Minibinder design against the tail completion protein gp17

The target is the tail completion protein gp17 from Novosphingobium, or possibly one domain of it. The site is a face of strands, mixing hydrophobic and charged side chains, with flanking loops. All structures and effects on binding here are computed, not measured.

Target: MADDVDLITPAQDALFAALVPLAGAADRPDDLSDILAGLGVYQHLPENTQPPYILIGTIEAEDFASRDEQASTIRAEVITVWRGNRRRELLWMMWQVRRRLNYQPIAADGATFTRPQIEREIASEAIADGVTYTGLSTFTFTAQPA

Starting binder, 72 residues: QVSPPQIALQILKMKAPFLDDPSSFNSAASLFRRYAAQFKDKDSEEYKEAIREFEEIKAAFEEARRRRRRRR

Co-folded model of the target and the binder:
């Protein structure tokens, strides 16, 4: 390989940029927009951070490049965490993540991407505290140097 | 209060049924291992319970894998 290009950092940046509008937007038109006011989107979870939030989890890159072109299949996890007395709010948050990413263009400096496709969604039961719910949404897409 | 290791364990629990081999399990467990390593009070019951739960998830993964290989 002549010069490898980092594709994972741009992929994380593209996912972050696509999801940030869910956080802090007070003008969202749906019934649950107050839940998202002040919602954090994180790439690393600070120790004292409490739900609700979205966390960009594991990003895996698998190279399939030809000799002349670098390309990777990216598999990325988006984690949603809700704390409350109903799972419905978690499910709504997961739906918003899906709406922002599934078959939608994403962008970041340094790479180009195909539109992510949802591979799997899992919504947990409450953890032992009886009130915290976790969602896992897995997306796949291809990344190439810009 | 919910801590990062607890969230990482929940994520691992959700992924484990879809994992085929020890390498994929270890990769999926890396988030938990990172947050557990950063845990402030490793003598706490919270930390000890998290480690116990992790070992239970790992054991369940290994048992499920043995069952799949025997049925081939």
């Amino acid at each position: 390989m002549a010069d490898d290009v980092d594709l994972i950092t741009p992929a994380q940046d593209a996912l972050f940029a696509a999801l940030v509008p869910l956080a802090g937007a007070a003008d969202r038109p749906d019934d649950l927009s107050d839940i998202l006011a002040g919602l954090g989107v994180y790439q690393h979870l600070p120790e004292n951070t409490q739900p609700p939030y979205i966390l960009i989890g594991t990003i895996e890159a698998e190279d399939f490049a030809s000799r002349d072109e670098q390309a990777s299949t990216i598999r990325a996890e988006v984690i949603t965490v809700w704390r409350g007395n109903r799972r419905r709010e978690l499910l709504w948050m997961m739906w918003q993540v899906r709406r922002r990413l599934n078959y939608q263009p994403i962008a970041a400096d340094g790479a180009t991407f195909t539109r992510p496709q949802i591979e799997r969604e899992i919504a947990s039961e409450a953890i032992a505290d009886g009130v915290t719910y976790t969602g896992l949404s897995t997306f796949t897409f291809t990344a190439q140097p810009a | 209060q919910v801590s990062p290791p607890q969230i990482a364990l929940q994520i691992l629990k959700m992924k484990a049924p879809f994992l085929d081999d020890p390498s994929s399990f270890n990769s999926a467990a890396s988030l938990f291992r990172r947050y557990a390593a950063q845990f402030k009070d490793k003598d706490s019951e919270e930390y000890k319970e998290a480690i116990r739960e992790f070992e239970e998830i790992k054991a369940a993964f290994e048992e499920a894998r043995r069952r799949r290989r025997r049925r081939r």

The binder meets the target mainly through its first helix and adjoining loops. Edits always refer to the binder, and each variant is compared with the parent sequence, the best design up to that point.

Under Q1N/I11L/K15T/F18Y, the predicted interface becomes much weaker. In the parent, N-terminal Q1 hydrogen-bonds to target Q50, first-helix I11 rests on target I79, K15 forms a salt bridge with target E77, and loop residue F18 lies against target R120 and I122. The variant has no reliable pose, so the loss cannot be traced to one edit.

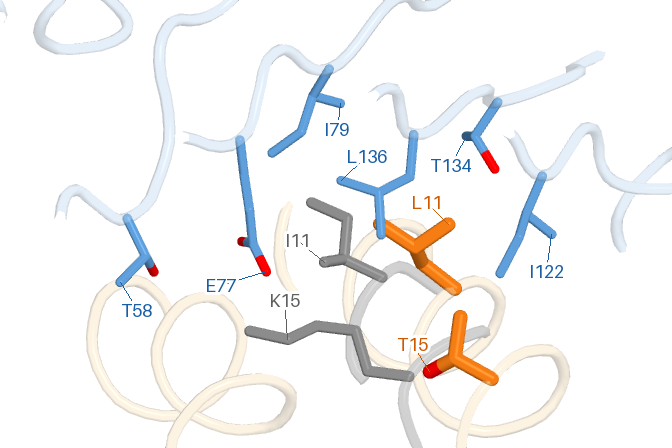
I11L and K15T near target E77, I79 and L136, with old side chains gray, new ones orange and target residues blue. Only one of the repeated predictions is pictured each time, with dashes for its possible hydrogen bonds; only those that persist from model to model count as bonds in the text.

V2L/F18L leaves predicted binding about unchanged. Binder V2, in the N-terminal loop, touches target P51 and T132 and makes a backbone hydrogen bond to Q50. Leucine keeps T132 but turns to target A128 and D129. Binder L18 retains target R120 and loses I122, while binder Q10 gains hydrogen bonds to target T132 and T134, perhaps compensating. The parent stays.

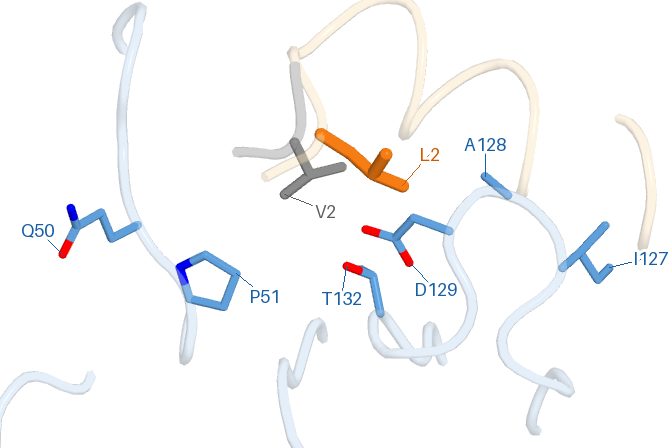
V2L among target Q50, P51, A128, D129 and T132.

Set against the parent sequence, Q1L/P4F is essentially indistinguishable in predicted binding. Leucine cannot make the side-chain hydrogen bond of Q1 and only grazes target R83. At the start of the first helix, phenylalanine keeps proline's contact with target L45 and exchanges E47 for L55. That hydrophobic pairing may offset lost hydrogen bonds, including the one from binder Y35 to the target L45 backbone. Neither edit is kept.

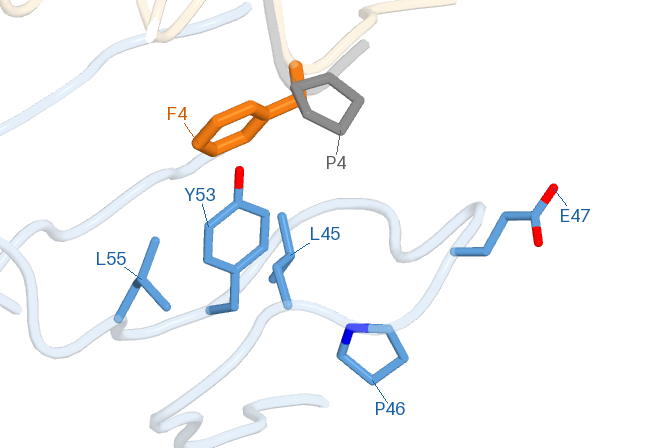
P4F beside target L45, E47 and L55.

With Q10L/F18K applied, binding is expected to fall sharply. First-helix Q10 hydrogen-bonds to target S124, which a leucine side chain cannot do, and lysine at 18 would bring positive charge toward target R120. Either could hurt, but the variant's placement is too uncertain to tell.

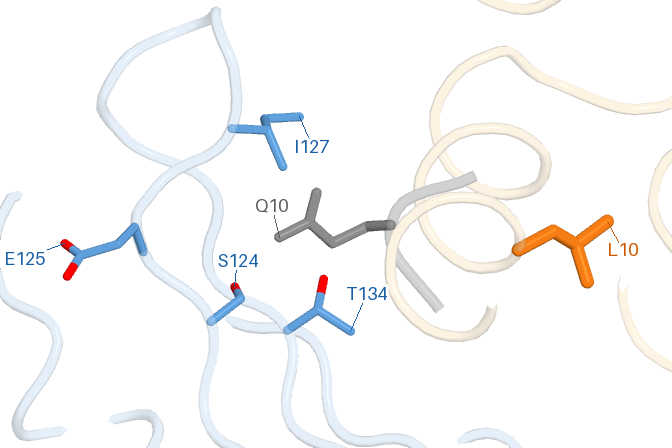
Q10L laid onto the parent's pose, near target S124, E125 and I127.

The sequence containing I7L/M14R is predicted to bind much more loosely. Both positions are on the first helix, I7 against target V81 and M14 among target I122, S124, T134 and L136. No dependable pose emerges. A charge probably suits that largely nonpolar patch poorly, though reshaping position 7 may also matter.

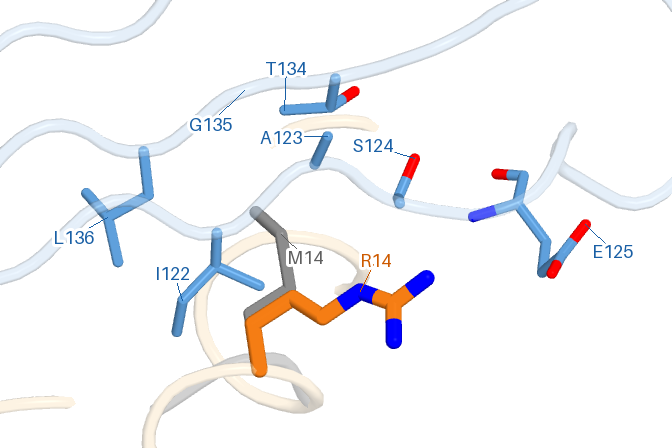
M14R overlaid on the parent's pose, among target I122, S124, T134 and L136.

Under Q1L/I11G/M14E/K40R, the modelled interface becomes far weaker, with no trustworthy pose. Glycine removes the side chain covering target I79 and tends to destabilize helices, while glutamate puts a charge where methionine packed. These seem likelier causes than the edits at Q1 or at K40, a loop residue that only brushes target E47.

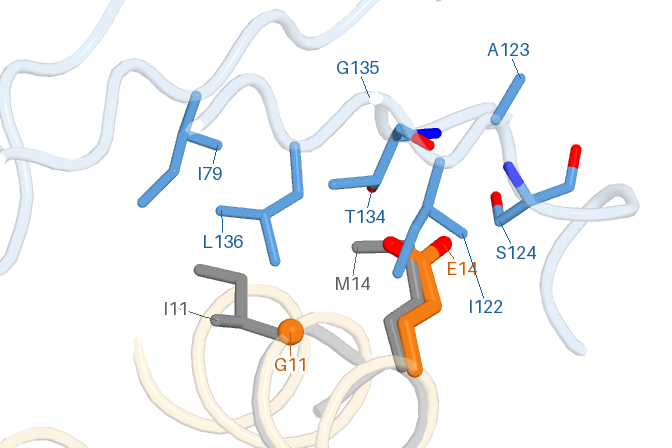
M14E and I11G laid onto the parent's pose, near target I79, I122 and L136.

K15T/F18Y weakens predicted binding, though less than when Q1N and I11L accompanied it. Threonine cannot form the salt bridge to target E77, and tyrosine adds a hydroxyl to the ring that lay on target R120 and I122. The pose is again uncertain, and the two effects cannot be separated.

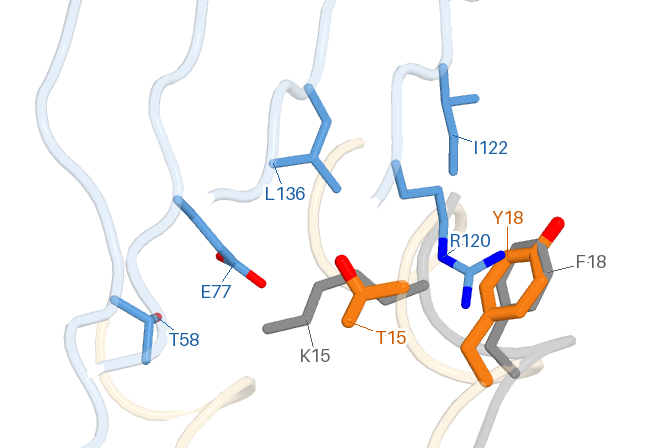
K15T and F18Y near target E77, R120, I122 and L136.

Compared with the parent sequence, Q10R/M14F/K15E/Y35E is far inferior in predicted binding. The edits enlarge Q10, replace flexible M14 with a rigid ring, put an acid opposite target E77, and remove the second-helix aromatic that covers target L45. Repulsion and poor fit are plausible, but no credible pose is available to check them.

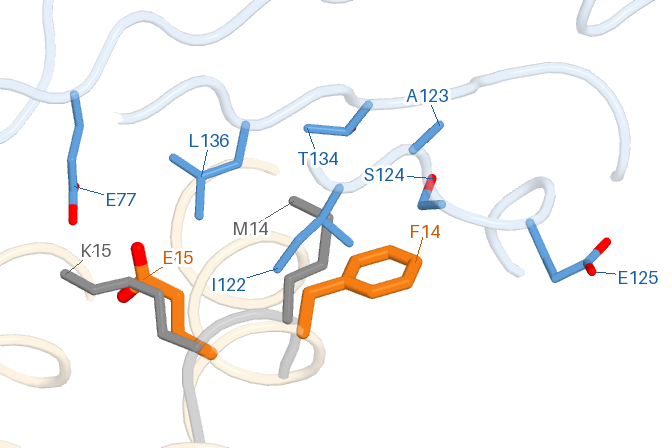
M14F and K15E overlaid on the parent's pose, near target E77, I122 and L136.

With P4F/I7A/K15R/F18N applied, predicted binding is greatly reduced and the pose is unresolved. P4F was tolerated earlier, and arginine preserves the charge at 15. Suspicion therefore falls on alanine and asparagine, which offer less hydrophobic surface to target V81 and I122, respectively.

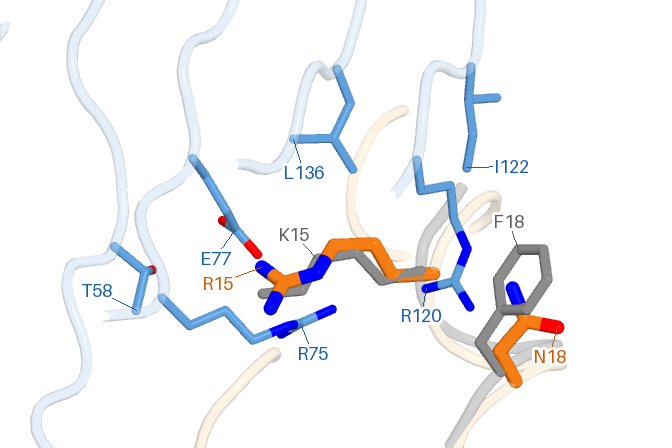
K15R and F18N laid onto the parent's pose, near target E77, R120 and I122.

The sequence containing P4H/I11L/S23R/R72Q is predicted to bind more tightly. Binder L11 keeps target I79 and also reaches T134 and L136, suggesting that leucine fills this hydrophobic patch better. Binder H4 stays on target L45, and binder Q10 gains a hydrogen bond to the target E125 backbone, although Q1 and Y35 lose their hydrogen bonds. Neither second-helix R23 nor C-terminal Q72 touches the target steadily. No edit can be credited alone, and all four pass into the new parent sequence.

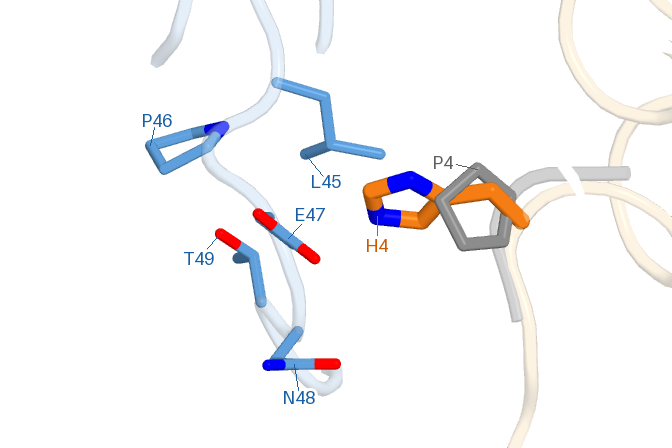
P4H beside target L45, P46, E47 and T49.

Under V2A/M14D/K15M/Y35F, the computed interface becomes weaker. Alanine leaves target Q50, P51 and T132 for I127. Aspartate gives up the broad packing of M14 and scarcely reaches target S124, consistent with a short, charged side chain being unsuitable there. Binder M15 keeps target L136 without the salt bridge, and binder F35 packs against target L45. The parent is retained.

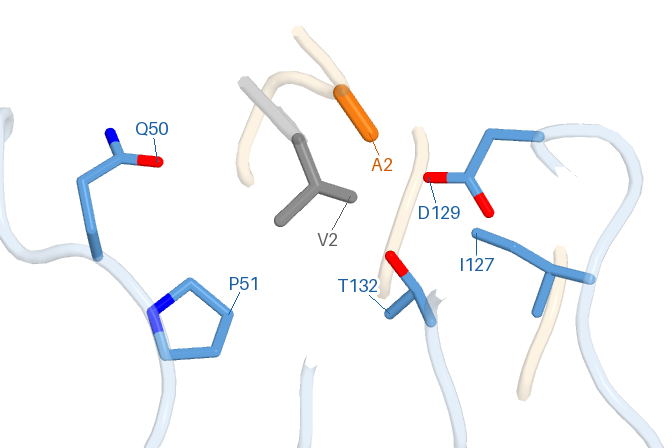
V2A near target Q50, P51, I127 and T132.

V2T/L11I/K15P/F18A greatly weakens predicted binding and leaves no reliable pose. Proline at 15 probably disrupts the end of the first helix, and alanine removes the ring from target R120 and I122. Position 2 also becomes more polar, and position 11 reverts to isoleucine, which earlier packed only on target I79.

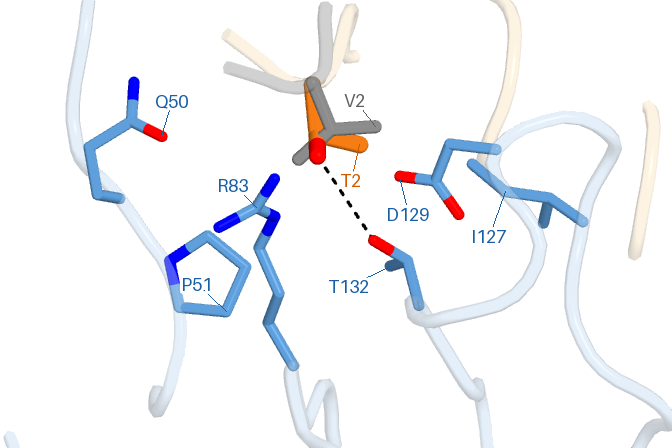
V2T near target Q50, P51 and T132.

Against the parent sequence, K40D/I57T is inferior in predicted binding. In this parent, K40 forms a salt bridge with target E47. Aspartate instead puts two negative charges close together, a likely cause of the loss. Binder position 57, on the third helix, has no steady target contact before or after. The variant is dropped.

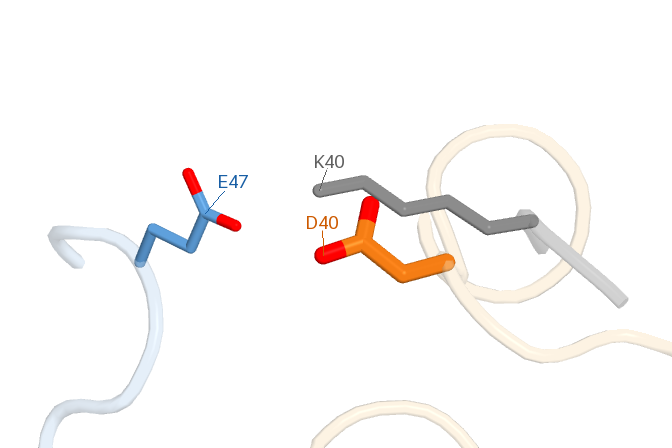
K40D beside target E47.

With K15T/I57T applied, predicted binding is greatly enhanced. Threonine gives up the salt bridge to target E77 and only skims target I122 and L136, while binder T57 stays off the interface. Binder R23 now lies against target R75 and pairs with E119, and binder D21 also approaches target E119. Shortening residue 15 may let the second helix settle onto the strands, but its own contacts do not explain the gain. Both edits appeared in losing variants and neither is tested alone. Together they make the new parent sequence.

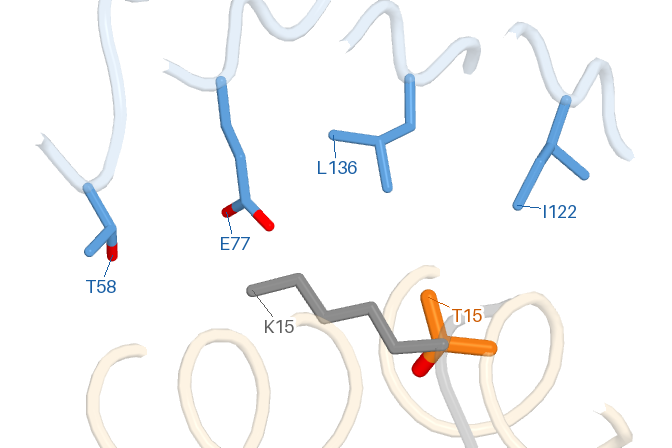
K15T near target T58, E77, I122 and L136.

The sequence containing D21Y/Y35M is predicted to bind far more loosely. At loop position 21, tyrosine replaces a like-charge approach to target E119 with a hydrogen bond, which looks favorable. However, binder R23 switches its salt bridge from target E119 to E60, binder V2 and M14 lose some packing, and binder M35 hardly touches target L45. These shifts may outweigh the local gain, and the parent stays.

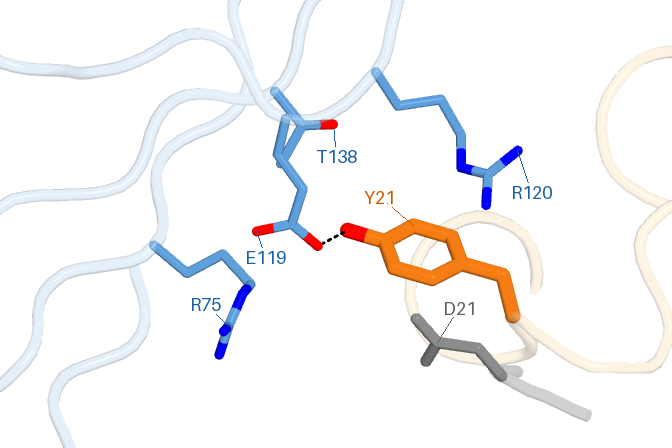
D21Y near target R75, E119 and R120.

Under Q1Y/D21R/R23W/S27Y, the predicted interface becomes much weaker. Binder Y1 still touches target Q50. Binder R21 takes over the contacts of R23 with target R75 and E119, while W23 moves to target E60. On the second helix, tyrosine loses the hydrogen bond from S27 to target T58, and binder S24 loses its bond to target R75. The bulky rings probably disturb a close fit made by small polar residues.

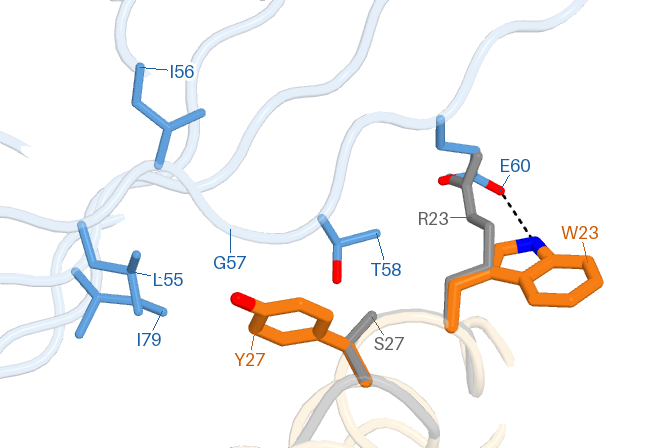
R23W and S27Y near target G57, T58 and E60, with the old binder laid onto the new pose.

The best design carries P4H/I11L/K15T/S23R/I57T/R72Q. It is predicted to bind far better than the start, with a confidently modelled interface.

Final binder: QVSHPQIALQLLKMTAPFLDDPRSFNSAASLFRRYAAQFKDKDSEEYKEAIREFEETKAAFEEARRRRRRRQ

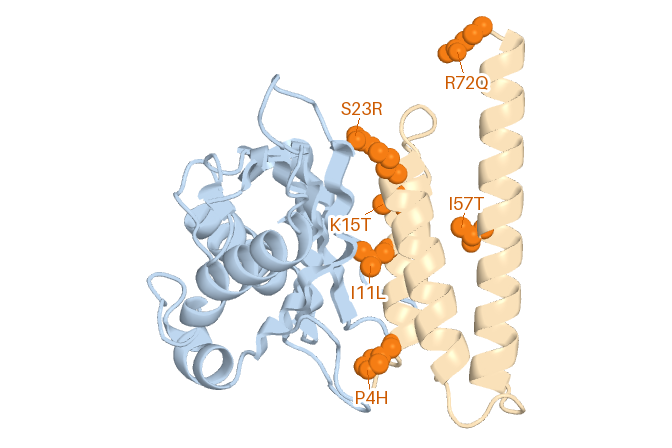
The final complex, target pale blue and binder pale orange, with side chains that differ from the start as orange spheres.

The predictions favor a hydrophobic stripe on the binder: I7 on target V81, L11 on I79, T134 and L136, M14 around I122, and F18 on R120 and I122, where leucine is also tolerated. Around it, they favor binder Q10 hydrogen-bonding near target S124 and E125, V2 or leucine by target T132, and H4 and Y35 on target L45. The best model has a short threonine at binder position 15, binder R23 paired with target E119, and small polar S24 and S27 bonding to target R75, E77 and T58.

The predictions disfavor charge at binder position 14, shrinking 7, 11 or 18, proline at 15, an acid at 40, and bulky rings at 21, 23 and 27. These preferences all come from combined edits, so they are firmer for the combinations than for any single residue.